Researcher: The target is a DUF2383 domain-containing protein from Eubacteriales: MTTHPDTLNLLRETDLGVQMGLYTFDQLLDRIKDDRLKQIVTASRNDHRRLQGELRDLIKGYGSYEEDPSLMTKAMAWMTGNMKMSMDDSDQTAADIITRGCDMGTKTLYKYMNQYDHADLSVRDTARKLIAAEEDLEKQLHPFL

The starting design is a 63-residue minibinder: SKIIKKLADIFYRLEDIAFEVLQKIRDGDSKNSKRDRRKLKILFKLMHSVAKIIKKLRKKEKQ

Modelled complex:
């Protein structure tokens, strides 16, 4: 059975999005002070870990390979996040970092869902789950901006 | 303070540009890859400088 390239491309981009989200949560969680905000971000990290598991199963099922985010992408995210927290070590800054990531992540994933419109339903459904998770996270973070 | 807000605006504008350059590199525009990596390095240095100035100014305001 031949897998459409759209399926593999959307799977890769969705997986990279989840990995970058998890990377951001791991950078910020121990710097968050408000217990409610910490609980929201922890719950979202758990949601992203569940999606990561779904994506790994799909990657295995398609005979694909898990890709890491580029070293340059991770380094830039890590350094700019640290710079922002050094400028203003506040929960407001942490919430701003996360909501900006949610905005970029959802915009990017909608673009790829349109571009890779022949992707299998299983991958498209997982991409929609990620979008929903990040939109829900952003809504919950509004009071902390 | 007004100065800190303006510097923060500059930082975020630099970050937006840096992410655009990074996306170009990721998309495989090999014709400009060396120049784009140099540009990204310069942008990062500028961002770091602006962040340090903001940190210093906030410390003075808290005296």
């Amino acid at each position: 059975m031949t897998t459409h390239p759209d399926t593999l491309n959307l799977l890769r981009e969705t997986d990279l999005g989840v990995q970058m989200g998890l990377y951001t949560f791991d950078q910020l969680l121990d710097r968050i002070k408000d217990d409610r905000l910490k609980q929201i971000v922890t719950a979202s990290r758990n949601d992203h870990r569940r999606l990561q598991g779904e994506l790994r199963d799909l990657i295995k099922g398609y005979g694909s390979y898990e890709e890491d985010p580029s070293l340059m992408t991770k380094a830039m995210a890590w350094m700019t996040g640290n710079m922002k927290m050094s400028m203003d070590d506040s929960d407001q800054t942490a919430a701003d970092i996360i909501t900006r990531g949610c905005d970029m992540g959802t915009k990017t994933l909608y673009k790829y869902m349109n571009q890779y419109d022949h992707a299998d339903l299983s991958v498209r459904d997982t991409a929609r789950k990620l979008i929903a998770a990040e939109e829900d996270l952003e809504k919950q973070l509004h009071p902390f901006l | 303070s007004k100065i800190i807000k303006k510097l923060a605006d500059i930082f975020y504008r630099l970050e937006d540009i840096a992410f655009e350059v990074l996306q170009k590199i990721r998309d495989g525009d090999s014709k400009n890859s060396k120049r784009d990596r140099r540009k990204l390095k310069i942008l990062f240095k500028l961002m770091h400088s602006v962040a340090k100035i903001i940190k210093k100014l906030r410390k003075k305001e808290k005296q």

Where do they meet?

Modeller: Two binder helices cover a methionine-rich helical surface, including target M72, M76, M79, M83 and M87. On binder helix 1, F11, F19 and L22 supply hydrophobic packing, and E15 forms a salt bridge with target K84. Helix 2 lies alongside, reaching from target M72 to D88. All structures and binding effects here are computed, not measured, and may be mistaken.

Researcher: What does F11->L/R26->L/R58->E do to the binder?

Modeller: It is predicted to diminish binding greatly, and no reliable pose emerges. It shrinks the side chain lying against target M83, K84 and M87, and removes the arginines paired with target E13 and D88. Any of these could matter.

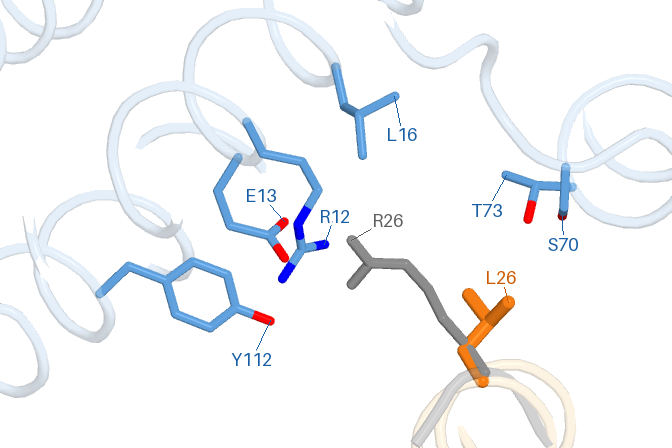
R26->L is overlaid on the earlier pose near target R12, E13 and T73, with the old side chain gray, the new orange and target residues blue. Throughout, dashed lines are the polar contacts of just the one model drawn; the description keeps to bonds found in a majority of the models.

Researcher: And F11->S/F19->N/K55->S?

Modeller: That is a far poorer predicted binder, with no dependable placement. Binder K55 only grazes target S86, so the likelier cost is trading both phenylalanines, which cover target methionines, for small polar groups.

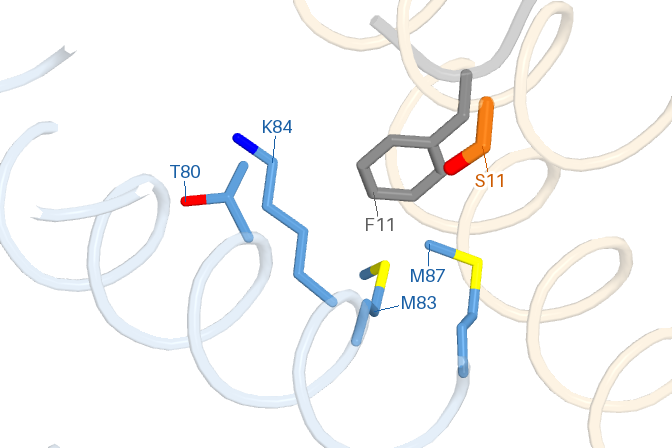
F11->S is shown with target T80, M83, K84 and M87.

Researcher: What about A8->I/R26->K/R58->K?

Modeller: Together they are predicted to boost binding, and this becomes the parent, the design later rounds build on. Binder position 8 has no lasting contact either way. K26 just brushes target T73, giving up both a salt bridge to target E13 and a possible repulsion from target R12. K58 keeps the salt bridge to target D88 and the hydrogen bond to target M87's backbone. No single substitution can take the credit.

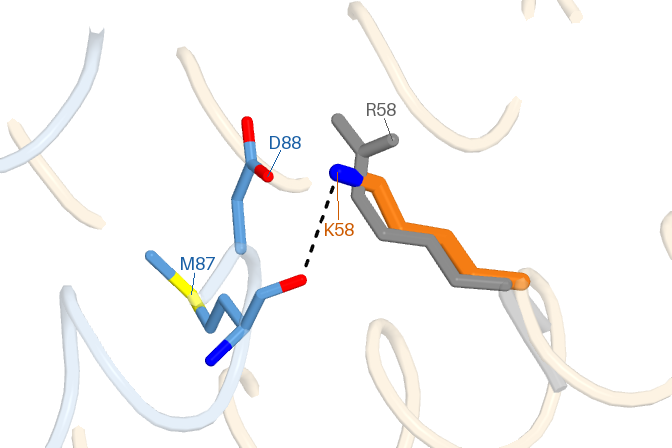
R58->K is shown with target M87 and D88.

Researcher: How does H48->S fare?

Modeller: Predicted binding is about the same, so the parent stays. On helix 2, histidine rests against target M83, while serine hardly reaches it, suggesting that this contact is dispensable.

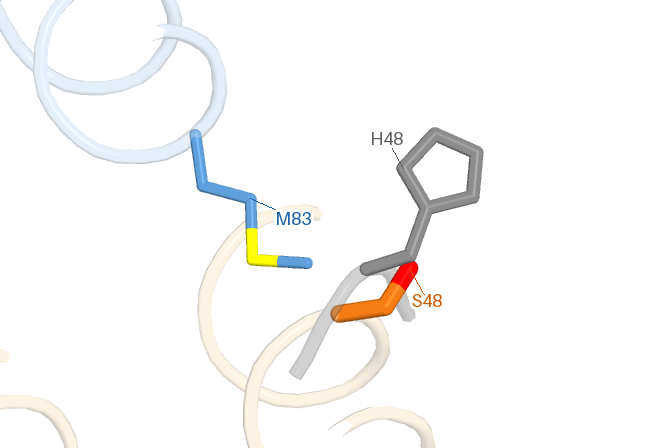
H48->S is shown beside target M83.

Researcher: And A51->Q?

Modeller: It makes little difference to predicted binding and is not kept. Glutamine retains alanine's packing against target M83 and M87 and adds a hydrogen bond to target S86. That bond may only repay the cost of taking the amide out of water.

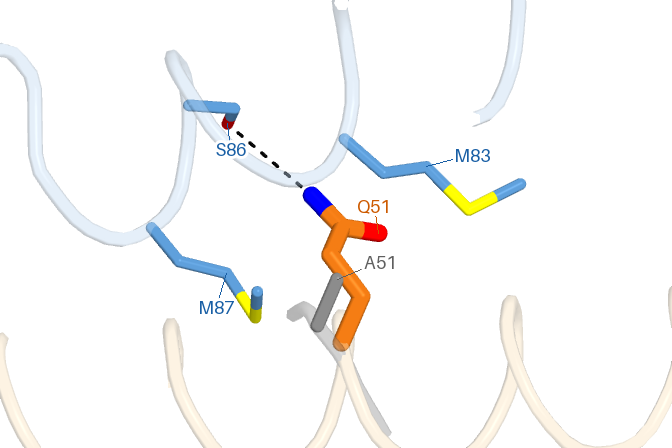
A51->Q is shown with target M83, S86 and M87.

Researcher: What happens with E15->Y?

Modeller: The result is a much poorer predicted binder, without a trustworthy pose. Tyrosine cannot replace glutamate's salt bridge to target K84, so the lost charge is a plausible cause, though the ring's bulk may contribute.

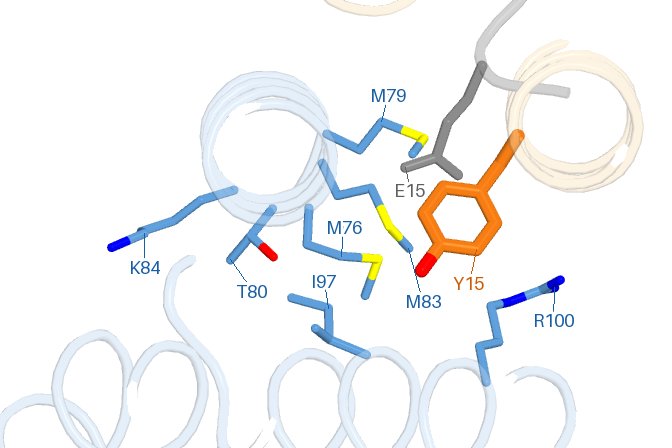
E15->Y is shown with target T80, K84 and R100.

Researcher: And M47->S?

Modeller: This is predicted to diminish binding. The helix 2 methionine lies against target T80, whereas serine only skims target M83. Binder I25 also loses its packing against target M72. Serine is probably too short and polar to fill the space.

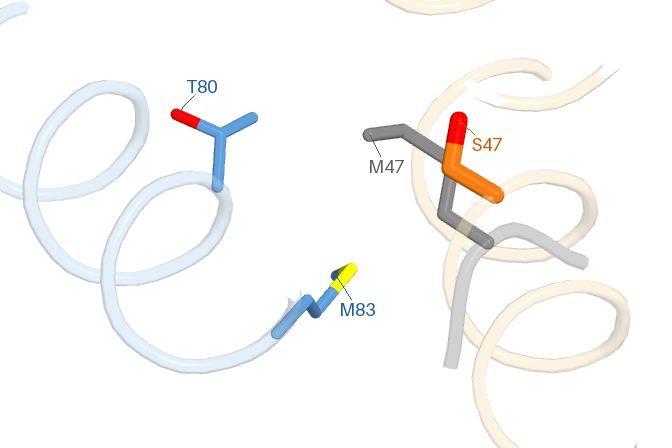
M47->S is shown with target T80 and M83.

Researcher: What does K58->R do?

Modeller: Predicted binding holds level, and lysine stays. Arginine rests against target D88 without lysine's salt bridge or its hydrogen bond to target M87. Either positive residue seems acceptable, which suggests the earlier gain owes more to binder position 8 or 26.

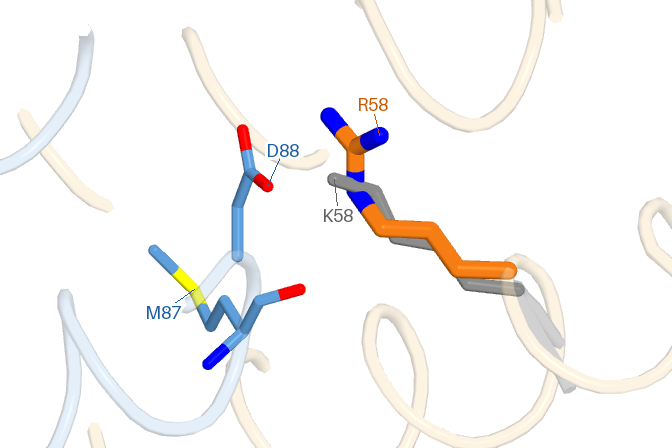
K58->R is shown with target M87 and D88.

Researcher: How about I54->V?

Modeller: It gives a better predicted binder, which becomes the parent. Both side chains reach from helix 2 to target M87, so the contacts do not explain the gain. Valine, one carbon smaller, may fit more comfortably.

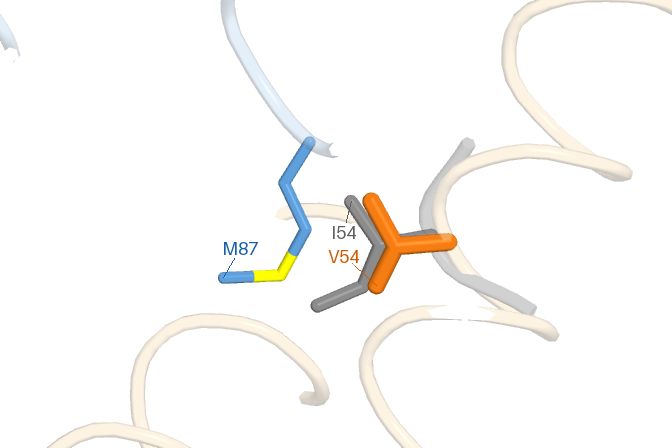
I54->V is shown beside target M87.

Researcher: And Y12->K/E15->Y/K26->R?

Modeller: That set is predicted to diminish binding sharply, and the pose shifts. Binder position 12 trades packing against target K84 and R100 for a salt bridge to target D88. Y15 lies against target T80, K84 and R100 but cannot pair charges. R26 bonds to target E13 and nestles against target L16, M20 and T108. Meanwhile, binder L22 leaves target M72, and binder H48 and A51 leave target M83. The new contacts apparently cannot make up for those lost.

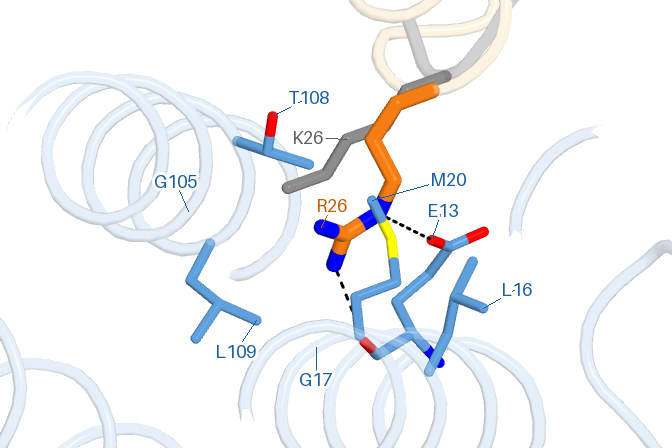
K26->R is shown near target E13, L16, M20 and T108, with the old binder overlaid on the new pose.

Researcher: What about S30->G?

Modeller: Predicted binding is essentially unchanged, and the parent stays. Neither residue at this helix 2 position makes lasting contact with the target.

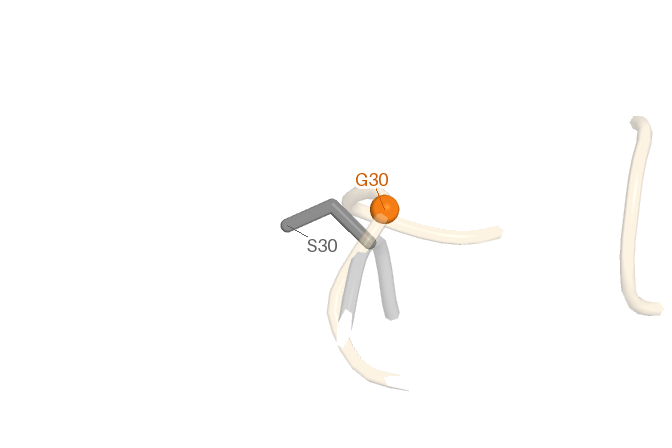
S30->G is shown with no target residue close enough to draw.

Researcher: And Q23->F?

Modeller: It is neither a better nor a poorer predicted binder, so glutamine stays. On helix 1, a glancing contact with target Y112 gives way to ring packing against target M104. Binder F19 already covers that methionine, perhaps leaving little to gain.

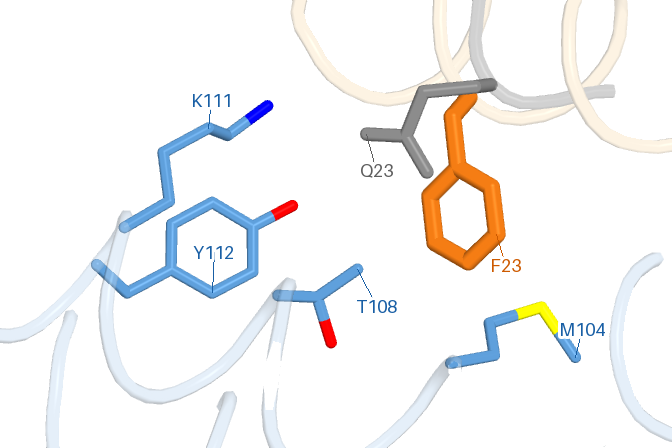
Q23->F is shown with target M104, T108 and Y112.

Researcher: How does F11->W/E15->Q/I25->L fare?

Modeller: It makes a far poorer predicted binder. Tryptophan keeps phenylalanine's partners and adds target T80, but neutral Q15 loses the salt bridge to target K84, and L25 no longer holds target M72. The lost charge fits the other position 15 results, although this round does not isolate it.

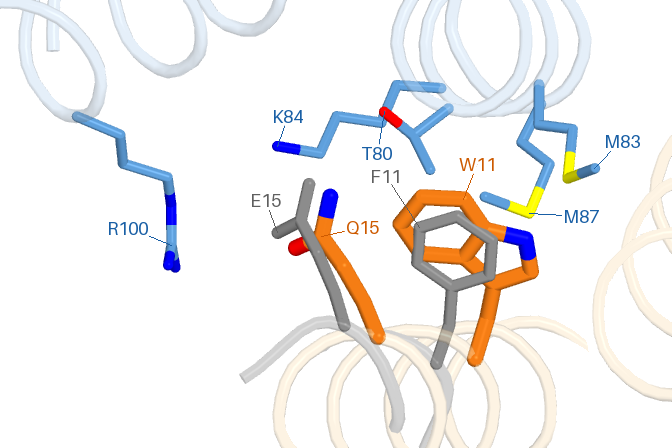
F11->W/E15->Q is shown with target T80, M83, K84, M87 and R100.

Researcher: And F11->Y/F44->H/A51->S?

Modeller: Predicted binding scarcely moves, and none is kept. Y11 preserves the ring's packing and hydrogen-bonds to target T80's backbone. H44 touches target M76 as well as M79, and S51 still meets target M83 and M87, though binder M47 loses target T80. Added polarity seems tolerable here when shapes stay similar.

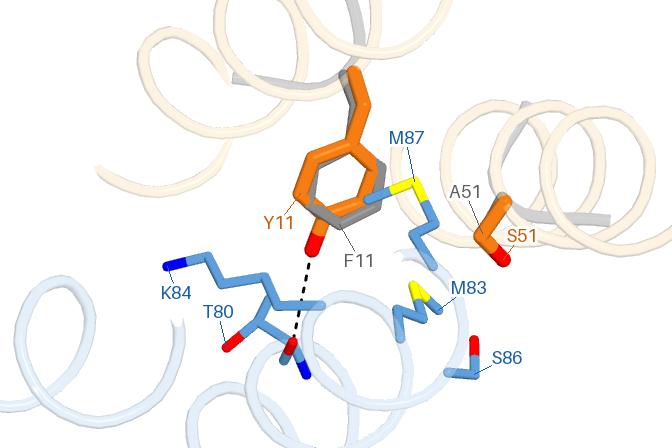
F11->Y/A51->S is shown with target T80, M83, K84 and M87.

Researcher: What does F19->K do?

Modeller: It is predicted to diminish binding greatly. Phenylalanine spans target M76 and M104, while lysine keeps only the latter. Placing a charge among these nonpolar side chains is probably costly too.

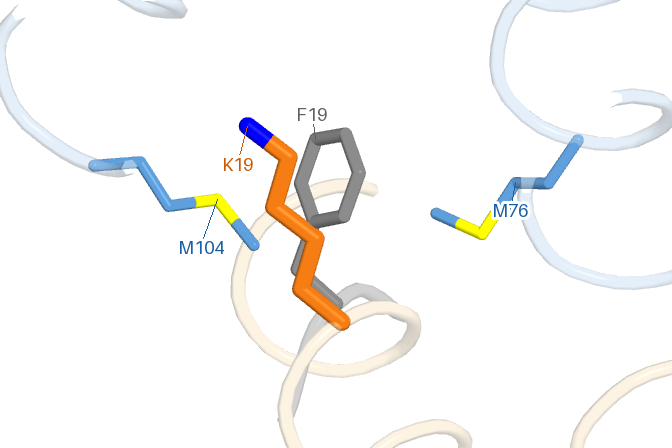
F19->K is shown with target M76 and M104.

Researcher: And V54->F?

Modeller: A much poorer predicted binder results. The ring still meets target M87, but binder K58 loses its hydrogen bond to that residue's backbone. New polar contacts to target R100 and Y112 do not compensate. With valine also ahead of isoleucine, room here appears limited.

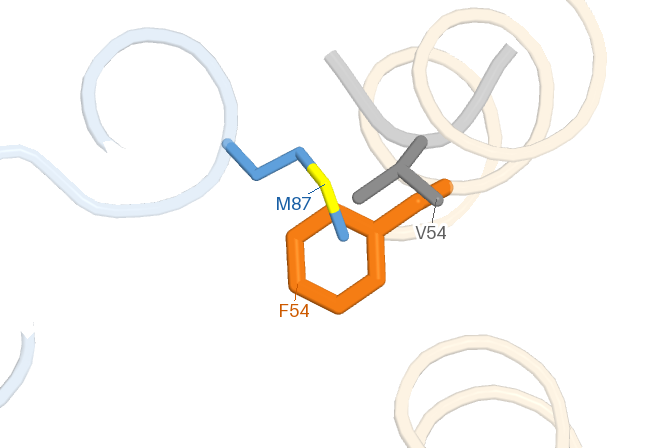
V54->F is shown beside target M87.

Researcher: What about F11->K/D16->H/D27->S?

Modeller: These are predicted to diminish binding severely, leaving no credible pose. The binder's aspartates only brush target R100 and Y112. I would suspect K11, which replaces a well-packed ring with a positive charge near target K84, but the effects cannot be separated.

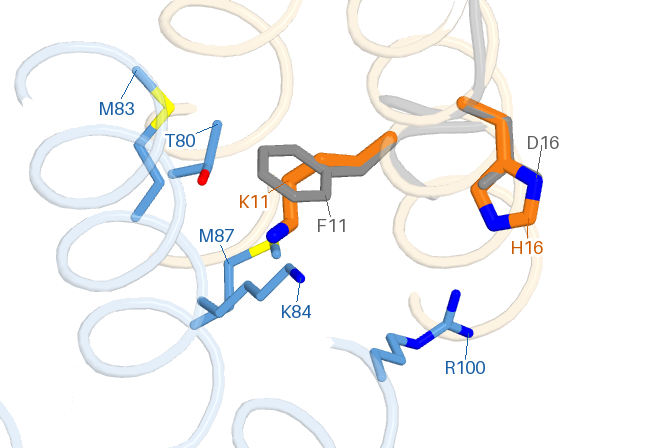
F11->K/D16->H is overlaid on the earlier pose near target M83, K84, M87 and R100.

Researcher: And D16->Y/L40->R/V54->I?

Modeller: That is a far poorer predicted binder. Y16 loses aspartate's faint contact with target R100. R40 still lies against target M72 but brings a charge to a nonpolar contact. I54 still meets target M87 but undoes an earlier gain. Both may contribute.

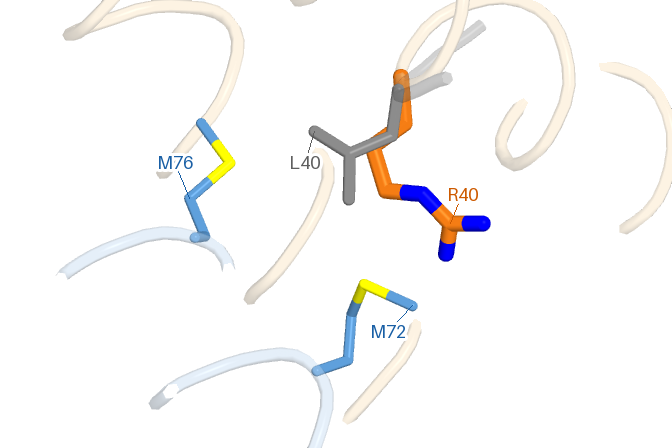
L40->R is shown with target M72 and M76.

Researcher: How does F19->L fare?

Modeller: It is predicted to boost binding and becomes the parent. Leucine touches target M76 and M104 just as phenylalanine does, so contacts alone do not explain it. A smaller side chain that remains nonpolar may settle better between the methionines.

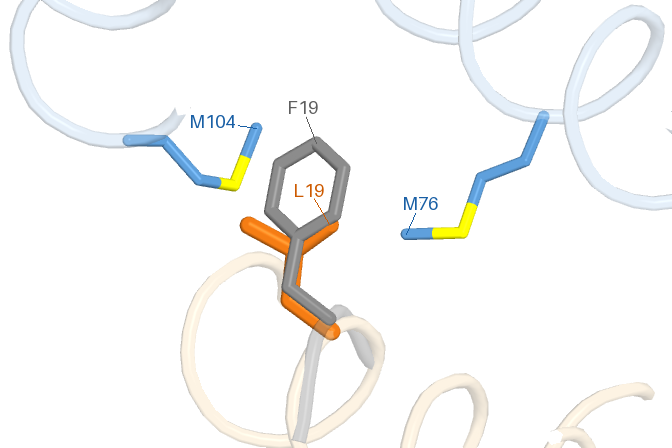
F19->L is shown with target M76 and M104.

Researcher: Which design is best overall?

Modeller: The one carrying A8->I/F19->L/R26->K/I54->V/R58->K, a far better predicted binder than the start, with a confidently modelled interface: SKIIKKLIDIFYRLEDIALEVLQKIKDGDSKNSKRDRRKLKILFKLMHSVAKIVKKLKKKEKQ

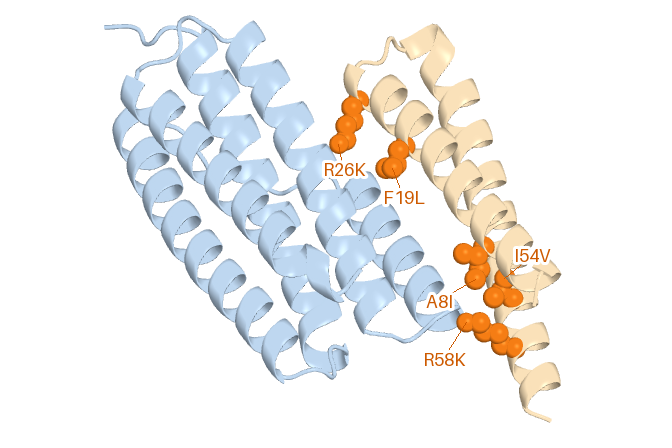
The final complex shows the target in pale blue and the binder in pale orange, with side chains that differ from the start as orange spheres.

Researcher: What does this target want from a binder?

Modeller: The predictions favor well-fitted nonpolar side chains over its methionines. On the binder, that means leucine at 19, valine at 54, methionine over serine at 47, and probably phenylalanine or tyrosine at 11, though that position only changes alongside others. Binder Y12, L22, I25, L40 and F44 extend the packing, while 48 and 51 tolerate polar replacements.

They also favor glutamate at 15 to pair with target K84, and accept lysine or arginine at 58 near target D88. They disfavor losing the charge at 15, adding bulk at 54, and placing a positive charge at 19, or probably at 11 or 40. Fit appears to matter more than extra contacts.